Interviewer: The target is the bacterial peptidoglycan-associated lipoprotein Pal: MSSKDITGSQIASEEKSVDLEKMARAQSPVNDIHFDFDSSSIRPDARETLRENADYFMNNRISSIIIEGHCDEKGTNEYNMALGERRAQETKKYLVNLGVKESLMQTVSFGEENPLDPASNEDAWAKNRRAHFAVNP

The starting nanobody, numbered sequentially like the target, is: QVQLAETGGGLVQPGGARTLSCAASESVRRLYRMGWYRQAPGKPRELVAEIMLGLVLGYGDSLKGRFTISRDNAANTVNLQMNNLAPEDTALYYCNAVLRRRGEEFDYWGQGTQVTVSS

Predicted starting complex, target first:
């Protein structure tokens, strides 16, 4: 099946399959936060975004949240896997302090392997240094 | 373009075990999410198991405790260990992978591998 069948599954859709595809294709209902180069510290602008995200999580029916840690391409893959994990863990820790149930949240690191913008310039790198939220209603 | 190849299907006796393997043409470390699905004749396709990198996301409701999904980075596969198989587990089992590029998600499916549990 070619890329022309992007709007749905290449397998005949069923009720459960459709729900999973919707979840896989859904935009995150909350905003990413961003990090400075080589840092896992929560920036002042990120604190406001996390407060808004926490409000969303606590006021809506959410079954699980995956916090994805991401890095720019600078450094080794191994280094960035660890940095991505620290970013995701610091983000989780901050949300727990805001009242989000710890049991709802799991972390994963993509290191540098899943850039939002693959270009090799500062604008792209700034976008890639992020934590992203995959929310399962 | 991601190509997925399932192996490990076949005929098995009730109570038996089987491991399915899904080999990917892309490094499994670069795939956003992978999973196993199954479809028995005349029934809707259903989720069996789903994994994001090394994080198991979940199992289909009717399959808890008998099936285990795992990732093998060295073999570049995602595997499904199935235990205590029953005739109702007879189905075509599909591997799925999601590639994320520039914030967009693309689904890829394998051809499937048949598991038949004799009655």
């Amino acid at each position: 099946m070619s890329s022309k069948d992007i709007t749905g599954s290449q397998i005949a859709s069923e009720e459960k399959s459709v729900d999973l595809e919707k979840m896989a294709r859904a935009q995150s209902p909350v905003n990413d936060i961003h990090f400075d180069f080589d840092s896992s510290s929560i920036r002042p602008d990120a604190r406001e975004t996390l407060r808004e995200n926490a409000d969303y999580f606590m006021n809506n029916r959410i079954s699980s949240i995956i916090i994805e840690g991401h890095c720019d391409e600078k450094g080794t893959n191994e280094y960035n896997m660890a940095l991505g994990e620290r970013r995701a863990q610091e983000t989780k820790k901050y949300l727990v302090n805001l009242g989000v149930k710890e049991s709802l949240m799991q972390t994963v690191s993509f290191g540098e392997e899943n850039p939002l913008d693959p270009a090799s310039n500062e604008d792209a790198w700034a976008k890639n240094r992020r934590a992203h939220f995959a929310v399962n209603p | 373009q991601v190509q997925l190849a399932e192996t490990g299907g076949g005929l098995v006796q009730p109570g038996g075990a089987r491991t399915l393997s899904c080999a990917a043409s892309e490094s499994v470390r670069r795939l956003y999410r992978m999973g196993w699905y199954r479809q028995a004749p005349g029934k809707p396709r259903e989720l069996v198991a789903e994994i994001m990198l090394g994080l198991v996301l979940g199992y289909g409701d009717s399959l808890k405790g008998r099936f285990t999904i795992s990732r093998d980075n060295a073999a570049n596969t995602v595997n499904l260990q199935m235990n205590n198989l029953a005739p109702e587990d007879t189905a075509l089992y599909y591997c799925n992978a999601v590639l994320r590029r520039r914030g967009e998600e693309f689904d890829y499916w394998g051809q499937g591998t048949q598991v038949t549990v004799s009655s």

Designer: All structures here are computer models, and the effects on binding are predicted from them, not measured.

Interviewer: Take Leu53Val/Glu105Phe. The binder's Leu53, in CDR2, rests against Pal's Val108 and Phe110, while Glu105, in CDR3, grazes Pal's Arg25. What do these swaps do to binding?

Designer: They greatly strengthen predicted binding, and this variant becomes the template. Val53 keeps both partners and Phe105 lies against Arg25, though the binder shifts and its Leu57 loosens from Pal's Ile66. A compact valine may suit the hydrophobic patch, but neither swap can be credited alone.

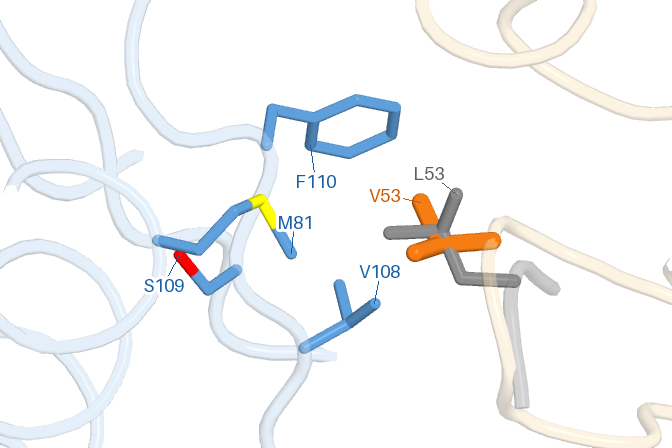
Leu53Val is shown near Pal's Val108 and Phe110, with the old side chain gray, the new one orange and target residues blue. These views use one predicted model apiece and draw its polar contacts as dashes; only those that persist from model to model count as bonds in the text.

Interviewer: Arg30Tyr/Met52Leu/Arg102Asn changes all three loops. Arg30 forms a salt bridge with Pal's Glu113, Met52 touches Pal's Ile66 and Phe110, and Arg102 meets Pal's Pro118. Is this variant a stronger binder than the template?

Designer: No, it is predicted to be much weaker. It docks differently, with Tyr30 making a backbone hydrogen bond to Pal's Asn114, Leu52 trading Ile66 for Pal's Val108, and Asn102 making little contact. Losing the salt bridge may contribute.

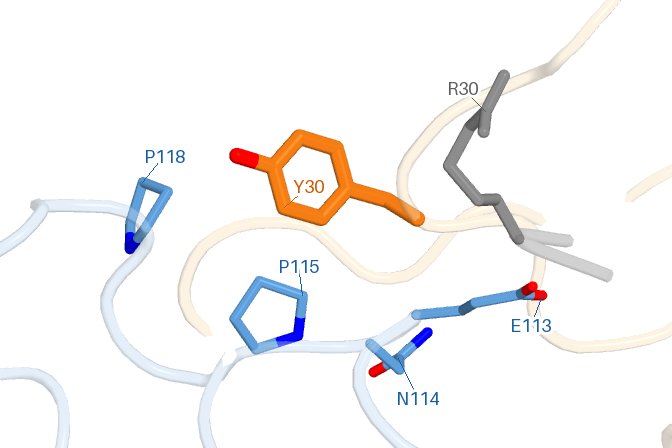
Arg30Tyr is shown near Pal's Glu113 and Asn114, with the old binder overlaid on the new pose.

Interviewer: Arg29, in CDR1, leans on Pal's Glu113, and Asp107, in CDR3, forms a salt bridge with Pal's Arg25. Does Arg29Phe/Asp107His still hold on as well?

Designer: No, its modelled hold is far poorer. Phe29 still meets Glu113, but His107 only brushes Pal, and the binder's Arg102 leaves Pal's Pro118. The broken charge pair may help steady the template's present pose.

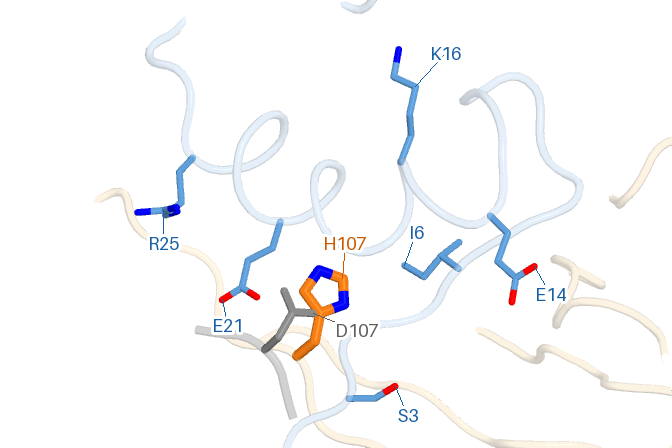
Asp107His is shown with Pal's Ser3, Ile6, Glu21 and Arg25.

Interviewer: Glu50Phe/Arg102Met/Asp107Lys alters a faint CDR2 contact with Pal's Leu20, plus the contacts with Pal's Pro118 and Arg25. What does it do to binding?

Designer: It sharply weakens predicted binding. Met102 keeps Pro118, but Phe50 finds no stable partner and Lys107 loses the salt bridge. A positive lysine probably sits poorly near the positive Arg25.

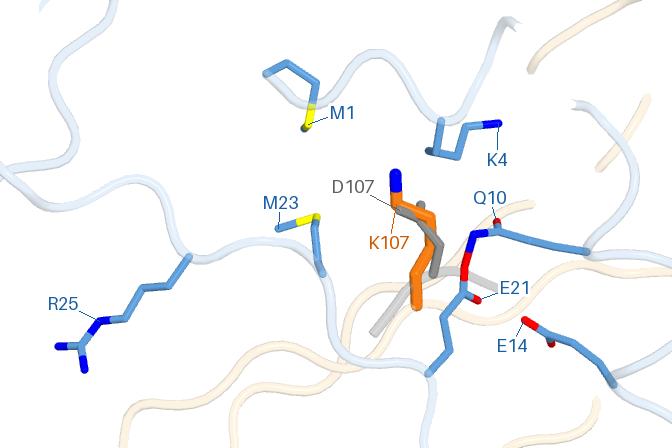
Asp107Lys is shown with Pal's Glu14 and Arg25.

Interviewer: In CDR1, Leu31 skims Pal's Phe110, and Arg33 rests on Pal's Ala24, near the like charge of its Arg25. Is Leu31Pro/Arg33Gln a stronger binder than the template?

Designer: No, weaker in the prediction. The binder sits differently, with Pro31 just reaching Phe110 and Gln33 just reaching Arg25. Proline may constrain the loop enough to outweigh any relief from repulsion.

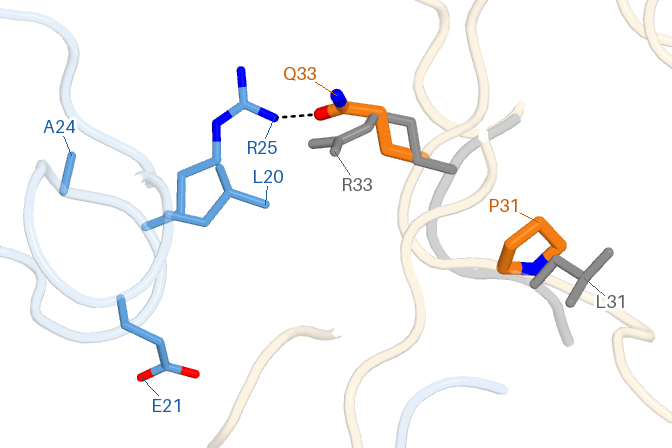
Leu31Pro/Arg33Gln is shown with Pal's Ala24 and Arg25.

Interviewer: Tyr32, in CDR1, hydrogen-bonds to Pal's Glu68 and lies against its Phe110. Phe105 touches Pal's Arg25, and the binder's Tyr108 has no lasting contact. Does Tyr32Trp/Phe105Asp/Tyr108Val hold on as well?

Designer: No, it is expected to hold far less well. No reliable pose emerges, so the new contacts are unknown. Tryptophan is bulkier and lacks tyrosine's hydroxyl, which could spoil the fit at Glu68.

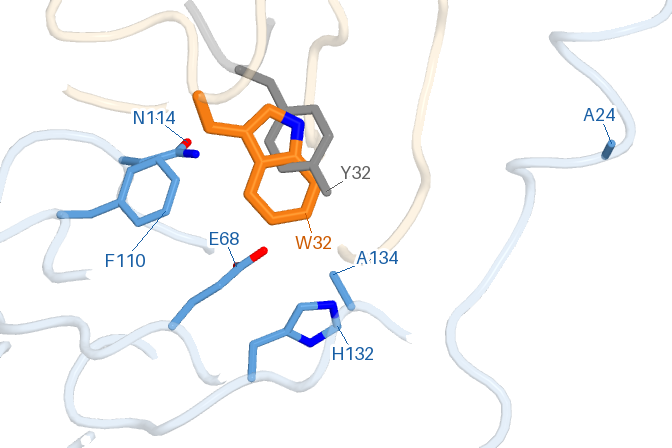
Tyr32Trp is shown with Pal's Glu68 and Phe110.

Interviewer: Tyr32Phe/Arg33Gly/Leu57Met changes that same tyrosine, the arginine on Pal's Ala24 and a CDR2 leucine grazing Pal's Ile66. What happens to binding?

Designer: Computed binding drops steeply. Phe32 keeps Pal's Phe110 but loses the hydrogen bond to Glu68, Gly33 loses contact, and Met57 drifts toward Pal's Lys16 and Leu20. The missing hydroxyl is a plausible cause, though glycine may also loosen the loop.

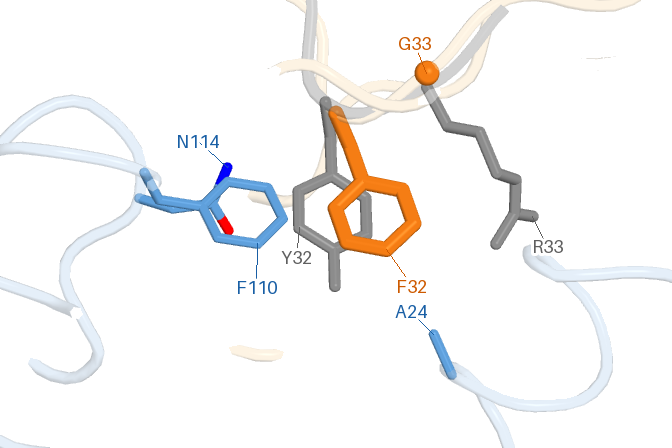
Tyr32Phe/Arg33Gly is shown near Pal's Ala24 and Phe110, with the old binder overlaid on the new pose.

Interviewer: Arg29Lys/Glu50Phe/Asp107Asn replaces the partners of Pal's Glu113, Leu20 and Arg25, respectively. Is this variant stronger than the template?

Designer: No, it is predicted to be far weaker, with no dependable placement on Pal. Neutral Asn107 cannot form a salt bridge, but there are no contacts to confirm that explanation.

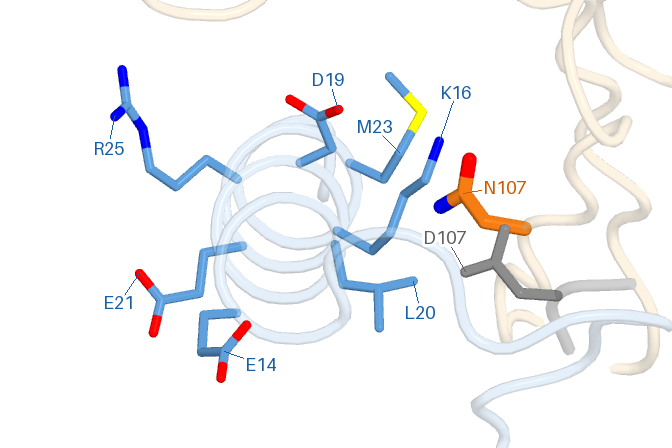
Asp107Asn is shown with Pal's Glu21, Met23 and Arg25.

Interviewer: Tyr32Ile/Phe105Glu replaces two rings, one against Pal's Glu68 and Phe110, the other against its Arg25. Does the variant hold on as well?

Designer: No, less well in the model. Ile32 retains only Phe110, and Glu105 moves to Pal's Ala26. The binder's Asp107 switches to Pal's Lys22, and its Arg100 loses a hydrogen bond to Pal's Asn114. Hydrophobic contact alone seems an incomplete substitute for tyrosine.

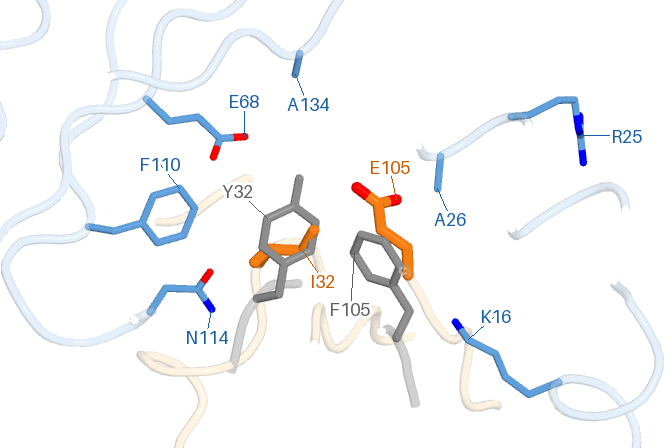
Tyr32Ile/Phe105Glu is shown with Pal's Arg25, Ala26, Glu68 and Phe110.

Interviewer: Tyr32 bonds to Pal's Glu68, and Val53 nestles against Pal's Val108 and Phe110. What does Tyr32Phe/Val53Asp do to binding?

Designer: It weakens predicted binding severely and leaves the pose uncertain. Besides removing the hydroxyl, it puts a charge where the binder meets a hydrophobic patch, which is probably costly.

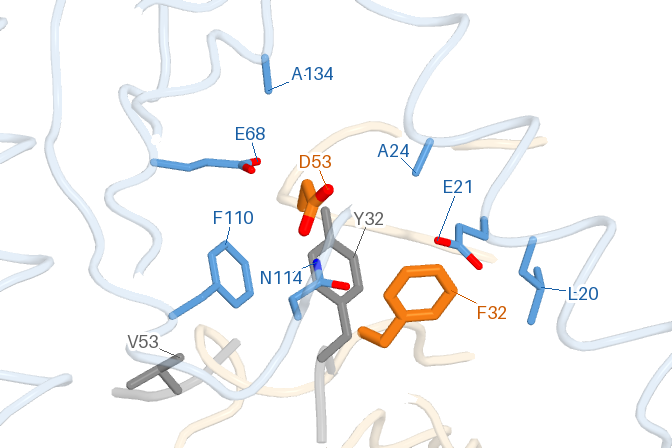
Tyr32Phe/Val53Asp is shown with Pal's Glu68 and Phe110.

Interviewer: Arg102 touches Pal's Pro118, and Asp107 pairs with Pal's Arg25. Is Arg102Leu/Asp107Trp a stronger binder than the template?

Designer: No, it is computed to be weaker. Leu102 only skims Pal's Leu116 and Pro118, while Trp107 settles on Pal's Ala24. That new packing may not repay the lost contacts.

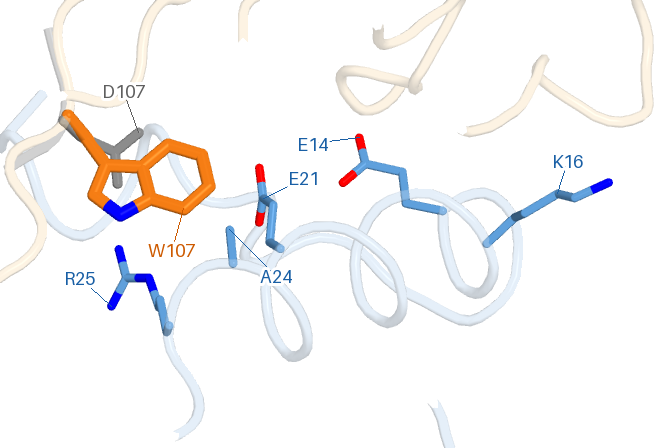
Asp107Trp is shown with Pal's Ala24 and Arg25.

Interviewer: Leu57 brushes Pal's Ile66, while Asn96, in CDR3, has no regular partner on Pal. Does Leu57His/Asn96Thr hold on as well?

Designer: No, its predicted hold is much worse, and no trustworthy pose appears. The sparse original contacts don't explain so large a loss.

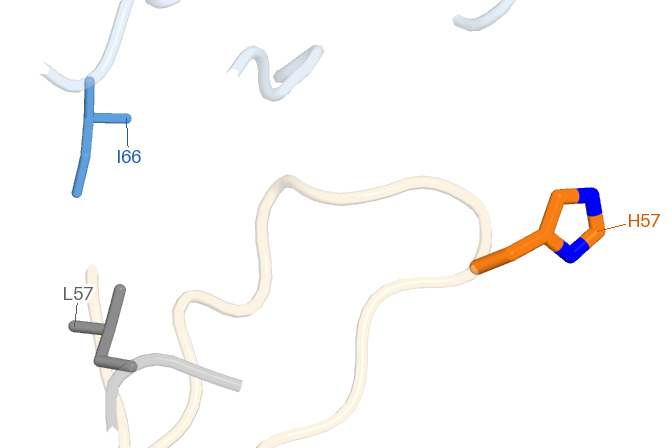
Leu57His is shown beside Pal's Ile66, with the variant overlaid on the earlier pose.

Interviewer: Arg33 touches Pal's Ala24 close to its Arg25, Gly54 in CDR2 makes no lasting contact, and Phe105 lies on that same Arg25. What does Arg33Lys/Gly54Asn/Phe105Glu do to binding?

Designer: It strengthens predicted binding, and this variant becomes the template, retaining Val53. Lys33 and Asn54 have no stable contacts, and the restored Glu105 only grazes Pal's Gln27. But the binder shifts, so its Arg100 leaves Pal's Asn114 and the like-charged Arg130 to hydrogen-bond with Pal's Gln27 and His132. The binder's Gly103 backbone also bonds to Gln27. These bonds and reduced repulsion may outweigh the loss of Asp107's salt bridge.

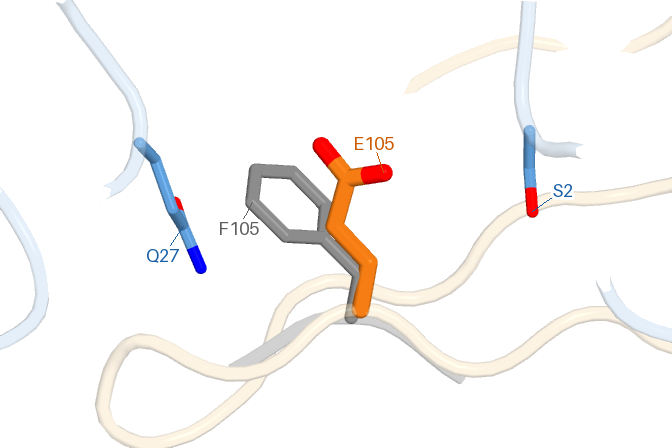
Phe105Glu is shown near Pal's Ser2 and Gln27, with the old binder overlaid on the new pose.

Interviewer: Leu55, in CDR2, covers Pal's Ile66, Gln106 and Val108, while the binder's Tyr108 still lacks a partner. Is Leu55Asn/Tyr108Met stronger than this template?

Designer: No, far weaker by prediction, with its placement unresolved. Polar asparagine probably cannot replace leucine on that largely hydrophobic surface.

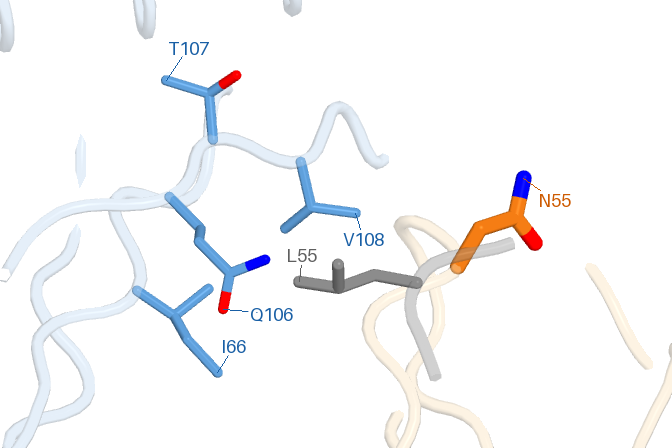
Leu55Asn is shown near Pal's Ile66, Gln106 and Val108, with the variant overlaid on the earlier pose.

Interviewer: Tyr32Arg/Leu55Lys/Asp107Asn changes the tyrosine at Pal's Glu68, that same leucine, and an aspartate now resting on Pal's Lys4. Does it hold on as well?

Designer: No, far less well in the model. Arg32 gains a salt bridge with Glu68, and Lys55 hydrogen-bonds to the backbone of Pal's Thr107 but leaves Ile66. Asn107 disengages, and CDR3 loses its bonds to Pal's Gln27 and His132. The new polar contacts apparently cannot compensate.

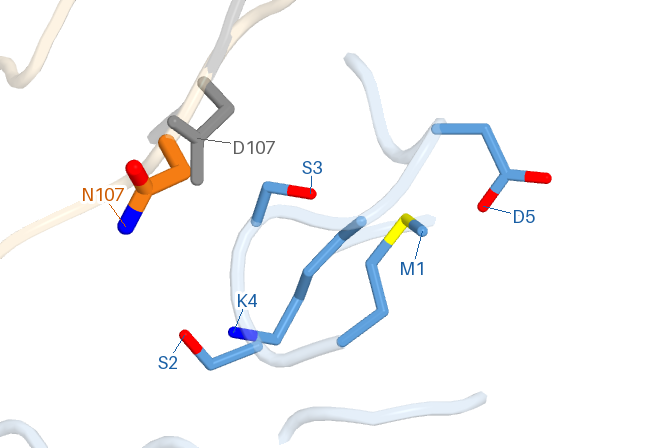
Asp107Asn is shown with Pal's Ser3, Lys4 and Asp5.

Interviewer: Leu31 skims Pal's Phe110 and Asn114, the binder's Asn96 has no partner, and Glu104, in CDR3, touches Pal's Met23 near its like-charged Glu15. What does Leu31Val/Asn96Ser/Glu104Asp do to binding?

Designer: Nothing notable; predicted binding holds steady, and the template stays. Val31 keeps the light contacts, Ser96 gains none, and Asp104 brushes Pal's Met23 and Gln27. These conservative swaps probably spare the important interactions.

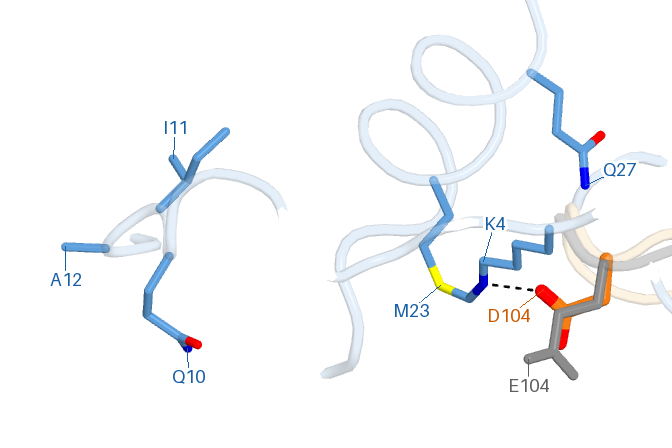
Glu104Asp is shown with Pal's Met23 and Gln27.

Interviewer: Arg30 lies against Pal's Glu113 and makes a backbone hydrogen bond to its Asn114, while Arg100 bonds to Pal's Gln27 and His132. Is Arg30Asn/Arg100Gln stronger than the template?

Designer: No, it is predicted to be weaker. Asn30 hardly reaches Glu113, and Gln100 bonds to Asn114 instead. Both sites may benefit from arginine's reach.

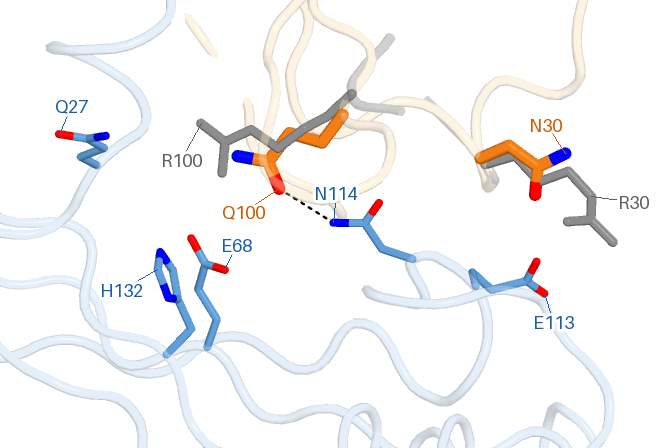
Arg30Asn/Arg100Gln is shown with Pal's Gln27, Glu113, Asn114 and His132.

Interviewer: The binder's Lys33 has no stable contact, and Leu55 covers Pal's Ile66, Gln106 and Val108. Does Lys33Met/Leu55Phe hold on as well?

Designer: No, its computed hold is much poorer. It docks differently, with Met33 on Pal's Arg25 and Phe55 keeping Ile66 and Gln106 but losing Val108. The ring may be too bulky, though either swap could redirect the binder.

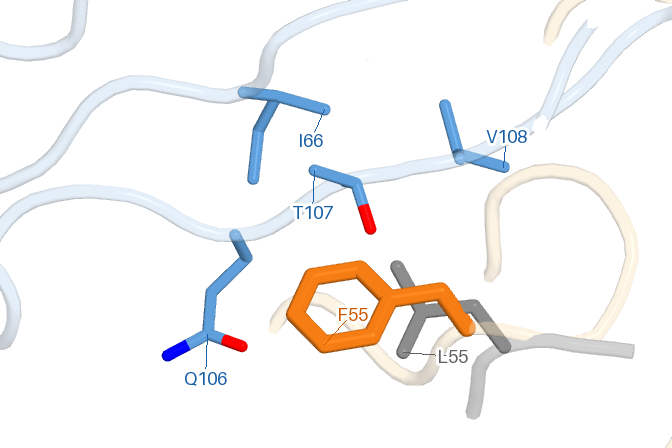
Leu55Phe is shown with Pal's Ile66, Gln106 and Val108.

Interviewer: Which design comes out best?

Designer: The one carrying Arg33Lys/Leu53Val/Gly54Asn, predicted to bind far better than the start, with a confidently modelled interface: QVQLAETGGGLVQPGGARTLSCAASESVRRLYKMGWYRQAPGKPRELVAEIMVNLVLGYGDSLKGRFTISRDNAANTVNLQMNNLAPEDTALYYCNAVLRRRGEEFDYWGQGTQVTVSS

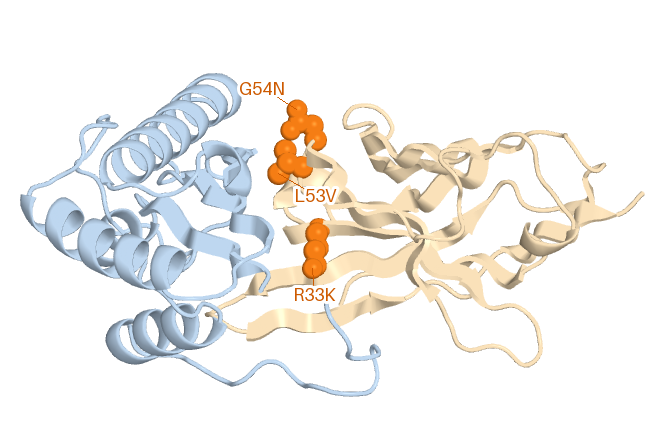
The final complex shows Pal in pale blue and the binder in pale orange, with side chains that differ from the start as orange spheres.

Interviewer: What does Pal want from a binder?

Designer: The predictions favor nonaromatic, hydrophobic side chains in CDR2, with Met52, Val53, Leu55 and Leu57 covering Pal's Ile66, Val108 and Phe110. In CDR1 they favor Tyr32, offering a ring to Pal's Phe110 and a hydroxyl to its Glu68, and positive Arg29 and Arg30 beside Pal's Glu113. In CDR3 they favor a long hydrogen-bond donor, Arg100, reaching Pal's Gln27 and His132, and acidic Asp107 beside Pal's Lys4.

Conservative swaps at binder positions 31, 96 and 104 appear tolerated, and position 105 needs no ring. The predictions discourage polar or charged residues at 53 and 55, extra bulk at 55, and replacing Tyr32 or Asp107. Every variant combines swaps, so each preference remains an inference.